The surface covered by this antibody Fv was mostly loop, with acidic side chains set among hydrophobic ones and helices along its edges. It belonged to a DUF59 domain-containing protein from Micrococcales.

Target sequence: MTPPRTTAEPAGDERMRQLQAARDALSYVFDPELEVDLVNLGLVYGIEHDADGTIVLTLTLTTPECPLTHRIEQDIDFHLKHVVPAYRISWVWIPRWHEGLITEEGRDMLLTAGYRVSVRKFGL

Starting binder: VH: QVQLQQSGSEMARPGASVKLPCKASGDTFTNYAVHWVKQRHGHGPEWIGNIYTSYDLINYAEKFKNKVTLTVDRSSRTVYMHLSRLTSEDSAVYYCTRRLFGVPKTYWGQGTSLTVSS VL: DILMTQTPLSLPVSLGDQASISCRSSQNIEGILGYNALEWYLQRPGQSPKLLIYKASNRNSGVPDRFSGSGSGTDFTLKISRVEAEDLGIYYCFQRYRFKGTFGGGTKLEIK

Computed backbone of the complex, before any changes:
């Protein structure tokens, strides 16, 4: 029987804090071609705990089979290994990334850098 | 406001090695690329290579692949270019340039003049 | 490595003339989101190169609107609509497709 948590915070709050901390850490990890972080490019498809409590980062890249996944993993490890107790990366290529996944802040960063990105439209 | 600090001149003998610093000051950005450019007197610039300081992602022009090694010290915000097996052909001005992520800005150091002579 | 070929090597002009400089890459340098990874630099004697144009057609801050860049894929052009004395020097194109760079051989803009 595992001991109950000592409780300055409920278990649900700690889980949410860990997920937010992981997301914040990923905002320091940049796509080296576009020079915008993984979060703002919409390359983070999900962050969630698995059954063992390990944080699973569901990630993609702008082009499938990018040779930089290993180097991006090293940078993720640098920013994350002391922020959450345990994590792993699940690379996915379906659905394929497209520019519609870029956040509003990410589009502003790209426009400032001289890229041509679509302005988000209201509704469809 | 952002400055790239390079040594002004360096002297070396043929066959030696040299380590040229490029230190960033004037901001706190941690995500940038540093490119190195060689320019011999009377010649055009040659791109040597770059280092992406967040990843240790390092690229070299084929001509310099066995001459140059780039390293970064993130704590001192300094990139180093290591040149080995120096010859008189390595006598040149070496510029570092810094490209910040997320903005269309490129900063140039004033260059290091390397002289390789017997 | 991607090769960059500039023409002409020397471009004599009178002040007020239009000038046009060509740069060709050995392969397509269009990146993701459709940008062209091409820059134009001016180098005056005793100075480091100065960025004029990035991503083929965007003027850097403080660059006069008489400078314009165009082209895509493998063929790129820098135009100066009315050459002024401060525009004299050597112009270089530079590709930065993905992670590597290459300078062109240069075009010297000089008075006739």
């Amino acid at each position: 029987m595992t001991p109950p948590r000592t409780t300055a915070e409920p278990a649900g709050d700690e889980r949410m804090r860990q997920l937010q901390a992981a997301r914040d850490a990923l905002s320091y990890v940049f796509d080296p071609e576009l020079e915008v972080d993984l979060v703002n490019l919409g390359l983070v498809y999900g962050i969630e705990h698995d059954a063992d409590g390990t944080i699973v980062l569901t990630l993609t890249l702008t082009t499938p089979e990018c040779p930089l996944t290993h180097r991006i993993e090293q940078d993720i490890d640098f920013h994350l290994k002391h922020v959450v107790p345990a994590y792993r990366i699940s690379w996915v290529w379906i659905p394929r990334w497209h520019e519609g996944l870029i956040t509003e802040e990410g589009r502003d960063m790209l426009l400032t850098a001289g890229y041509r990105v679509s302005v988000r439209k209201f509704g469809l | 406001q952002v400055q790239l600090q390079q040594s002004g001149s360096e002297m070396a003998r043929p066959g030696a090695s040299v380590k040229l610093p490029c230190k960033a000051s004037g901001d706190t950005f941690t995500n940038y690329a540093v490119h190195w450019v060689k320019q011999r007197h009377g010649h055009g610039p040659e791109w040597i290579g770059n280092i992406y300081t967040s990843y240790d992602l390092i690229n070299y022009a084929e001509k310099f692949k066995n001459k140059v090694t780039l390293t970064v010290d993130r704590s001192s915000r300094t990139v180093y270019m290591h040149l080995s097996r120096l010859t008189s052909e390595d006598s040149a001005v070496y510029y570092c340039t810094r490209r910040l992520f997320g903005v269309p800005k490129t900063y140039w150091g004033q260059g290091t003049s390397l002289t390789v002579s017997s | 490595d991607i090769l960059m070929t500039q023409t002409p090597l020397s471009l004599p002009v009178s002040l007020g003339d239009q000038a046009s400089i060509s740069c060709r890459s050995s392969q397509n340098i269009e990146g993701i989101l459709g940008y062209n990874a091409l820059e134009w630099y001016l180098q005056r004697p005793g100075q480091s190169p100065k960025l004029l144009i990035y991503k083929a057609s965007n003027r850097n801050s403080g660059v006069p609107d008489r400078f314009s860049g165009s082209g895509s894929g493998t063929d790129f052009t820098l135009k100066i609509s009315r050459v002024e004395a401060e525009d004299l020097g050597i112009y270089y194109c530079f590709q930065r497709y993905r992670f590597k760079g290459t300078f062109g051989g240069g075009t010297k803009l000089e008075i006739k």

All structures and binding outcomes were computed, and none was measured. Binder residues carry H: or L: for the heavy or light chain and are numbered sequentially along each; target residues have no prefix. Each candidate was made from, and compared with, the best design so far, called the reference.

## Candidate 1

The binder with H: tyrosine 55 to phenylalanine and L: asparagine 58 to leucine was a weaker predicted hit than the reference. H:Tyr55, in CDR-H2, had hydrogen-bonded to the Phe30 backbone and rested against Phe30, Pro32 and Asp75. Without the hydroxyl, only the last two contacts survived. L:Leu58 sat more closely against Gly114, so the missing hydrogen bond seemed the likelier cost, although neither mutation was tested alone.

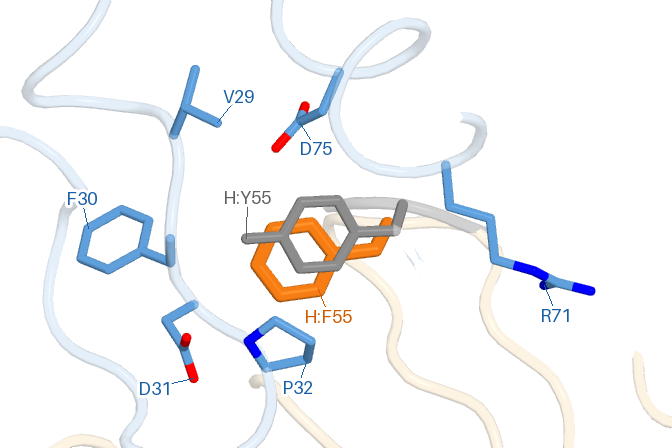
H: tyrosine 55 to phenylalanine near Phe30, Pro32 and Asp75, with the old side chain gray, the new one orange and target residues blue. Each close-up shows one of several predicted models, with close polar atoms joined by dashes; the description keeps to bonds found in a majority of the models.

## Candidate 2

With L: tyrosine 35 to phenylalanine and L: arginine 98 to asparagine, predicted binding went down. L:Tyr35 in CDR-L1 had leaned on Tyr115, and L:Arg98 in CDR-L3 had formed a salt bridge with Glu33. The variant could not be placed reliably on the target, and either the lost hydroxyl or the lost charge may have mattered.

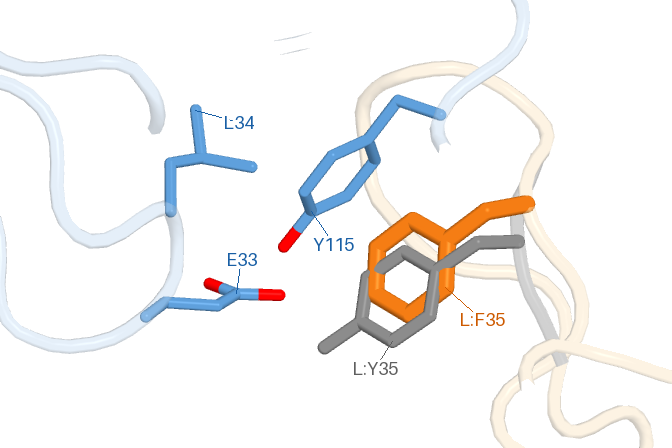
L: tyrosine 35 to phenylalanine, with Glu33, Leu34 and Tyr115.

## Candidate 3

The variant with L: tyrosine 35 to isoleucine behaved as a severely compromised binder in the prediction. No dependable complex emerged, but this lone mutation isolated the position. A short, branched side chain probably could not replace the ring that had reached Tyr115.

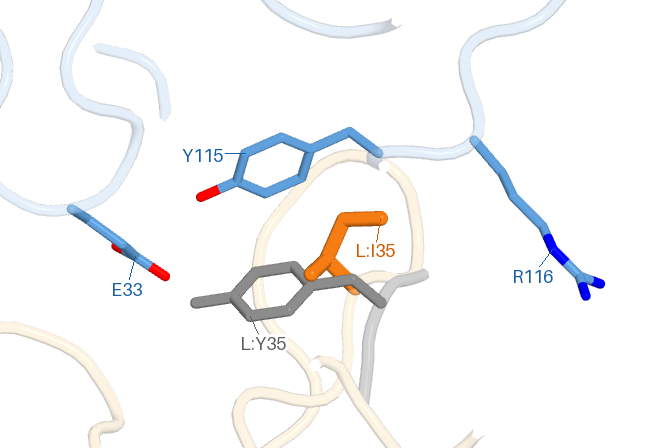
L: tyrosine 35 to isoleucine beside Glu33, Tyr115 and Arg116.

## Candidate 4

With L: leucine 33 to threonine and L: tyrosine 35 to leucine, computed affinity appeared far lower than the reference's. L:Leu33 had nestled against Leu34, Glu99 and Leu110, a largely hydrophobic patch presumably ill suited to small, polar threonine. The ring facing Tyr115 was also gone, and the binding arrangement became uncertain.

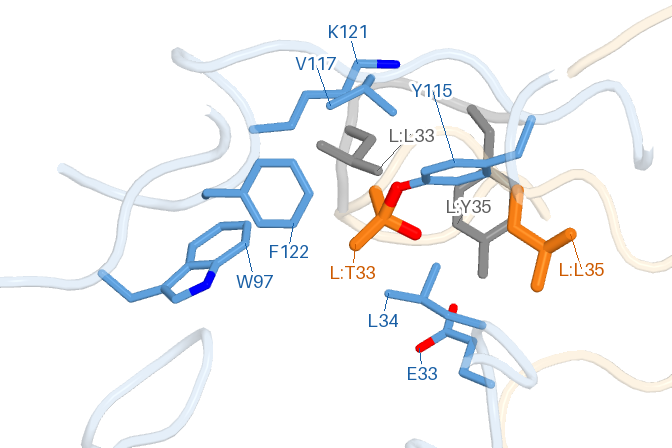
L: leucine 33 to threonine and L: tyrosine 35 to leucine, near Leu34, Trp97 and Tyr115.

## Candidate 5

When H: asparagine 31 to histidine and L: isoleucine 32 to threonine were introduced, the predicted verdict for binding was improvement. H:His31, in CDR-H1, kept the contact with Phe30 and added a hydrogen bond to the Tyr28 backbone. L:Ile32 had touched Leu34, Thr62 and Trp97. Threonine retained the first two and bonded to Glu33 through both backbone and side chain, while L:Leu33 picked up Trp97.

Both sites thus gained polar contacts at little cost in packing, and either could have supplied the benefit. The pair was carried forward in the new reference.

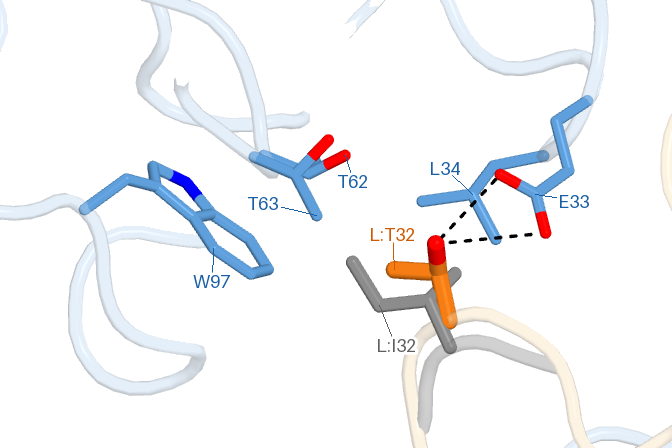
L: isoleucine 32 to threonine among Glu33, Leu34, Thr62 and Trp97.

## Candidate 6

The binder with L: glycine 31 to serine and L: arginine 98 to tyrosine was modelled as a much weaker hit. L:Gly31 had only grazed Glu33, whereas L:Arg98 had paired with its charge. Tyrosine could not make that salt bridge, and serine may have restricted the loop, but there was no trustworthy structure to check either idea.

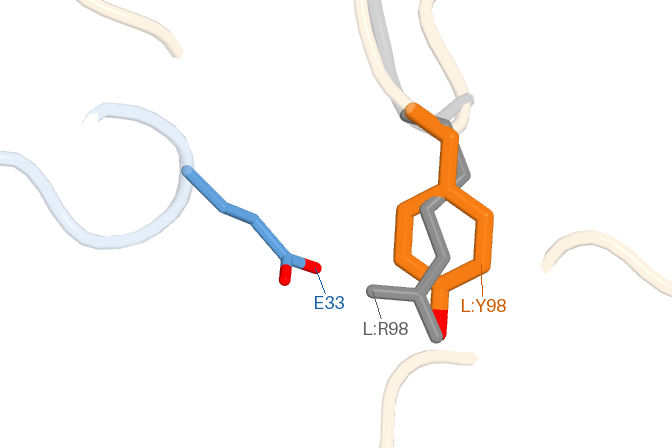
L: arginine 98 to tyrosine near Glu33, overlaid on the earlier design's pose.

## Candidate 7

With H: histidine 31 to leucine and H: tyrosine 52 to methionine, expected binding went down sharply. Leucine had no polar group to maintain the bond from H:His31 to Tyr28, and methionine replaced a ring that had lightly brushed Pro32. The complex was poorly defined, and the two effects could not be separated.

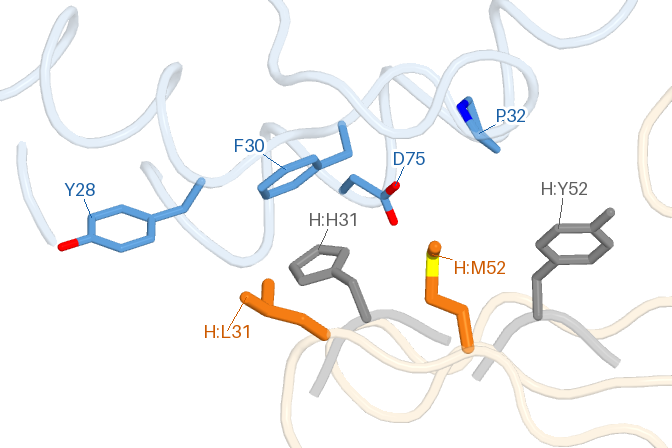
H: histidine 31 to leucine and H: tyrosine 52 to methionine, with Tyr28, Phe30 and Pro32.

## Candidate 8

The variant with H: tyrosine 55 to proline behaved as an improved binder in the model. Proline gave up the Phe30 hydrogen bond and the Asp75 contact, and lay against Pro32 and Arg71. Neighbouring H:Ser54 now bonded to Asp75, and L:Thr32 reached Trp97, although L:Arg98 lost its bridge to Glu33.

Phenylalanine had also lacked the Phe30 bond, so proline presumably offered something in exchange, perhaps a compact, rigid turn that positioned H:Ser54. This design became the reference.

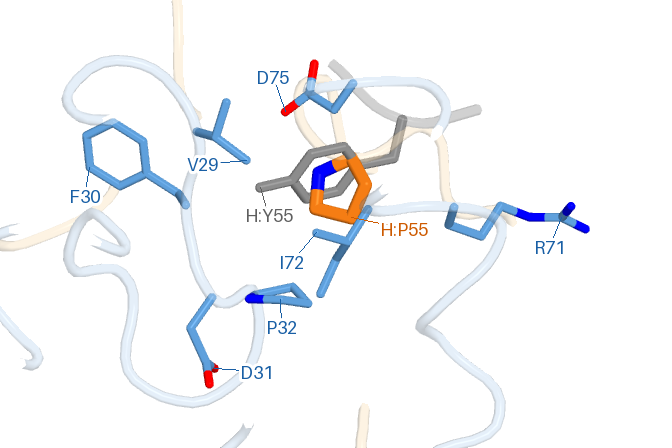
H: tyrosine 55 to proline amid Phe30, Pro32, Arg71 and Asp75.

## Candidate 9

With H: proline 55 to glutamine, predicted affinity appeared much lower. Glutamine restored the Phe30 backbone bond and touched Asp75, but left Pro32 and Arg71. Also lost were the bonds from H:Ser54 to Asp75 and from the H:Gly102 backbone to Glu35, along with the contact of H:Phe101 with Pro32. One recovered hydrogen bond apparently could not repay disruption across two loops.

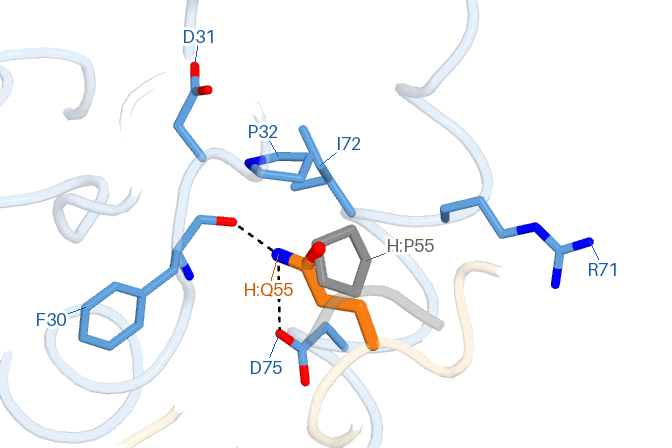
H: proline 55 to glutamine near Phe30, Pro32, Arg71 and Asp75.

## Candidate 10

When L: tyrosine 35 to isoleucine was introduced into the current reference, the computed verdict was severe impairment. By now L:Tyr35 hydrogen-bonded to Glu33 and lay against both Glu33 and Tyr115. Isoleucine offered neither hydroxyl nor ring, and again yielded no credible binding geometry.

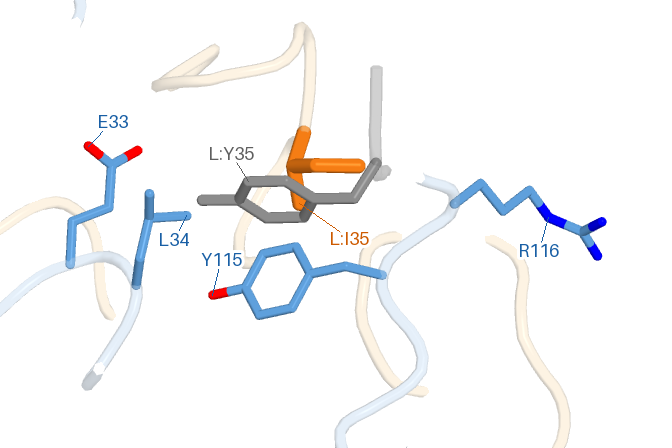
L: tyrosine 35 to isoleucine, with Glu33, Leu34 and Tyr115.

## Candidate 11

The binder with L: leucine 33 to methionine was a far weaker predicted hit. Leucine had fitted among Leu34, Trp97, Glu99, Ile102 and Leu110. Methionine traded Ile102 for Tyr115, and L:Thr32 lost Trp97. These modest shifts hardly explained so large a drop, though the patch may have preferred a branched shape to a long, flexible one.

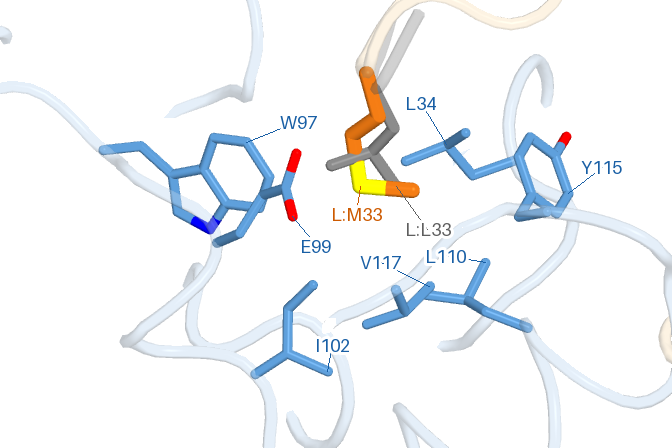
L: leucine 33 to methionine among Leu34, Trp97, Ile102, Leu110 and Tyr115.

## Candidate 12

With H: alanine 33 to valine and H: leucine 57 to tryptophan, predicted binding stayed about where it was. Neither H:Ala33 nor H:Val33 touched the target consistently. H:Trp57 kept leucine's contacts with Pro32 and Arg71 but not Leu68. Elsewhere, H:Arg99 gained a salt bridge to Glu35 and H:Pro55 met Asp75, while H:Tyr52 and H:Pro55 left Pro32 and L:Thr32 left Trp97. Gains and losses seemed to cancel, and neither mutation was kept.

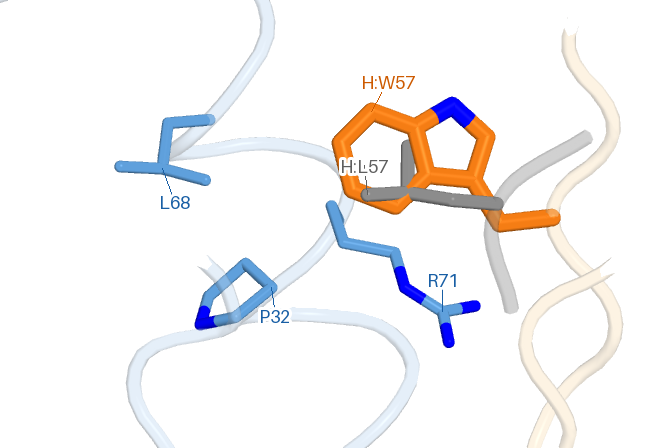
H: leucine 57 to tryptophan beside Pro32, Leu68 and Arg71.

## Candidate 13

The variant with H: proline 55 to glutamine and L: tyrosine 35 to isoleucine behaved as a badly compromised binder in the calculation. It removed both the proline against Pro32 and Arg71 and the ring against Glu33 and Tyr115, and found no convincing placement. Each mutation had been damaging alone, and neither rescued the other.

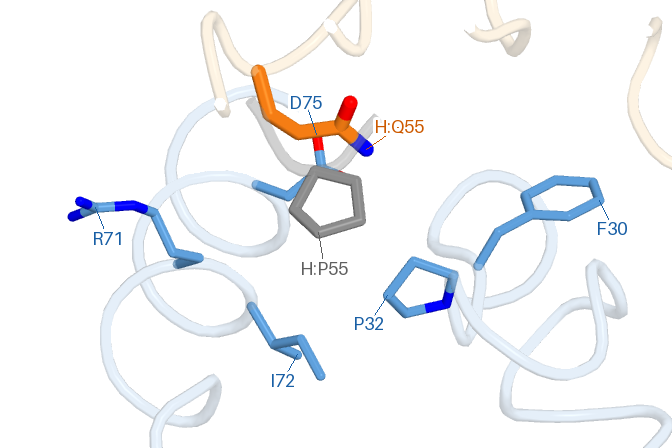
H: proline 55 to glutamine, superimposed on the earlier design's pose near Pro32 and Arg71.

## Candidate 14

With H: leucine 57 to alanine and L: asparagine 58 to proline, modelled affinity appeared far lower. Alanine was probably too short to span Pro32, Leu68 and Arg71 as leucine had, and proline could not reproduce the hydrogen bond from L:Asn58 to the Gly114 backbone. With no reliable complex, both explanations remained open.

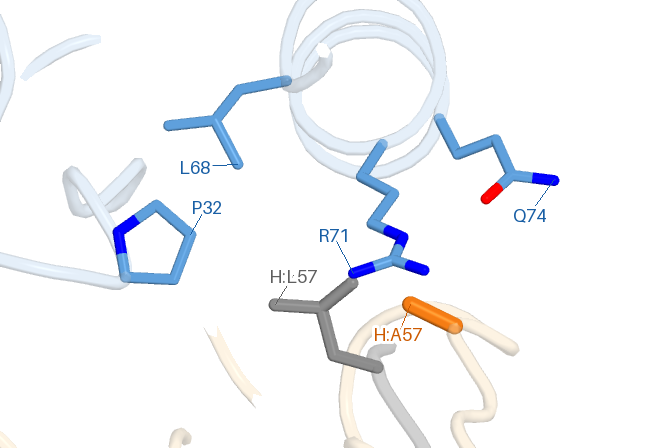
H: leucine 57 to alanine, with Pro32, Leu68 and Arg71.

## Candidate 15

When H: serine 54 to aspartate and H: glycine 102 to aspartate were introduced, the predicted verdict was major impairment. H:Ser54 had bonded to Asp75, and the H:Gly102 backbone to Glu35. Each mutation put a negative charge beside an acidic partner, making repulsion plausible, although the resulting geometry was unresolved.

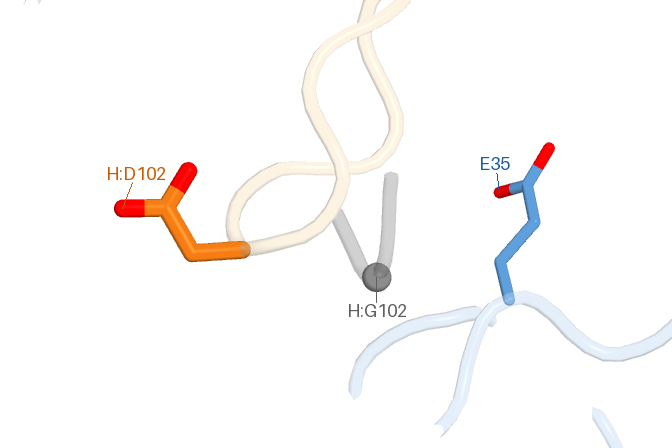
H: glycine 102 to aspartate near Glu35, laid over the earlier design's pose.

## Candidate 16

The binder with H: leucine 57 to valine and H: glycine 102 to asparagine was computed to be a much weaker hit, and its position on the target was unclear. Valine shortened the side chain facing Pro32, Leu68 and Arg71. Asparagine, though neutral, may have crowded the backbone's approach to Glu35. Neither effect was isolated.

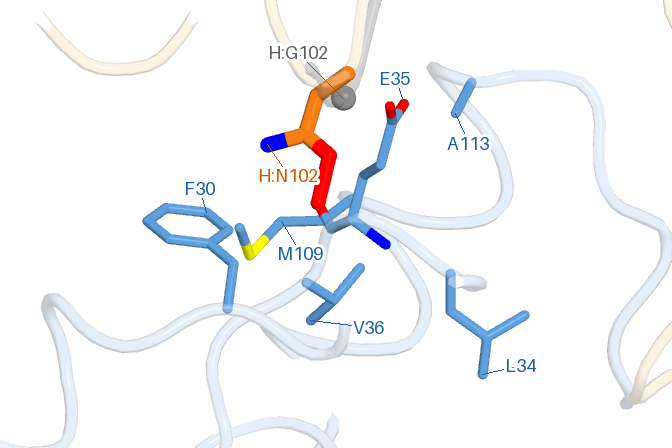
H: glycine 102 to asparagine near Leu34, Glu35 and Val36.

## Candidate 17

With H: aspartate 56 to asparagine and H: arginine 99 to histidine, predicted binding went up. H:Arg99, in CDR-H3, had made no lasting contact, whereas histidine lay against Glu35 and hydrogen-bonded to it; L:Arg96 meanwhile lost its salt bridge to that glutamate. H:Asp56 had bonded to Arg71 through its backbone, while asparagine only skimmed it, but H:Pro55 gained Ile72. A close polar fit at Glu35 may have outweighed the losses, though either mutation could have contributed. Both were kept.

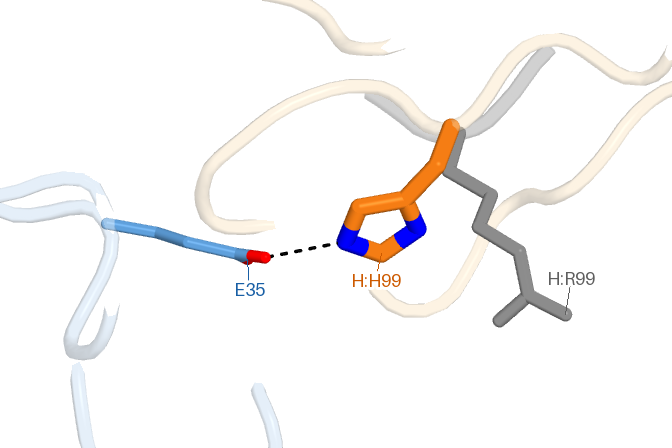
H: arginine 99 to histidine beside Glu35.

## The resulting design

Candidate 17 was the best overall, with far better predicted binding than the start. It carried H:His31, H:Pro55, H:Asn56, H:His99 and L:Thr32.

Final binder: VH: QVQLQQSGSEMARPGASVKLPCKASGDTFTHYAVHWVKQRHGHGPEWIGNIYTSPNLINYAEKFKNKVTLTVDRSSRTVYMHLSRLTSEDSAVYYCTRHLFGVPKTYWGQGTSLTVSS VL: DILMTQTPLSLPVSLGDQASISCRSSQNIEGTLGYNALEWYLQRPGQSPKLLIYKASNRNSGVPDRFSGSGSGTDFTLKISRVEAEDLGIYYCFQRYRFKGTFGGGTKLEIK

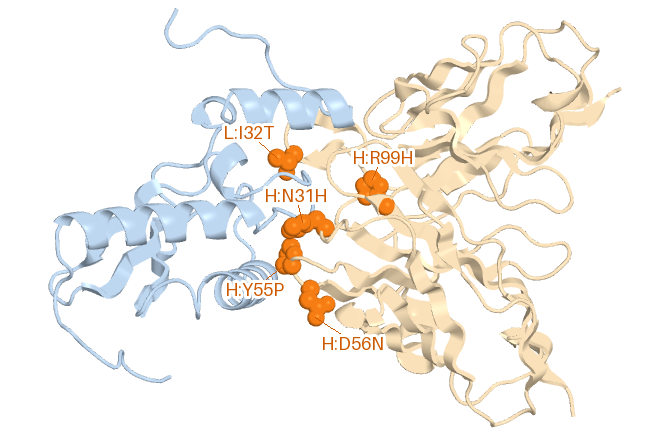
The whole final complex, with the target pale blue, the binder pale orange and side chains differing from the start as orange spheres.

## What the target wanted

The predictions favored a binder that enclosed the target loop from Phe30 to Glu35. H:Tyr52, H:Phe101 and L:Phe99 set aromatic rings around Pro32, and H:His31 covered Phe30 while bonding to Tyr28. The acids were met by hydrogen-bond donors: L:Thr32 and L:Tyr35 at Glu33, H:His99 and the H:Gly102 backbone at Glu35, and H:Ser54 at nearby Asp75. Salt bridges were more changeable, with L:Arg98 ending up paired with Glu65.

The clearest preferences, isolated by single mutations, were for rigid H:Pro55, branched hydrophobic L:Leu33 and aromatic L:Tyr35, over glutamine, methionine and isoleucine respectively. More tentatively, since these mutations came in pairs, the predictions favored keeping at least the bulk of H:Leu57, the charge of L:Arg98 and the small size of H:Gly102, and avoiding new acidic side chains opposite Glu35 and Asp75.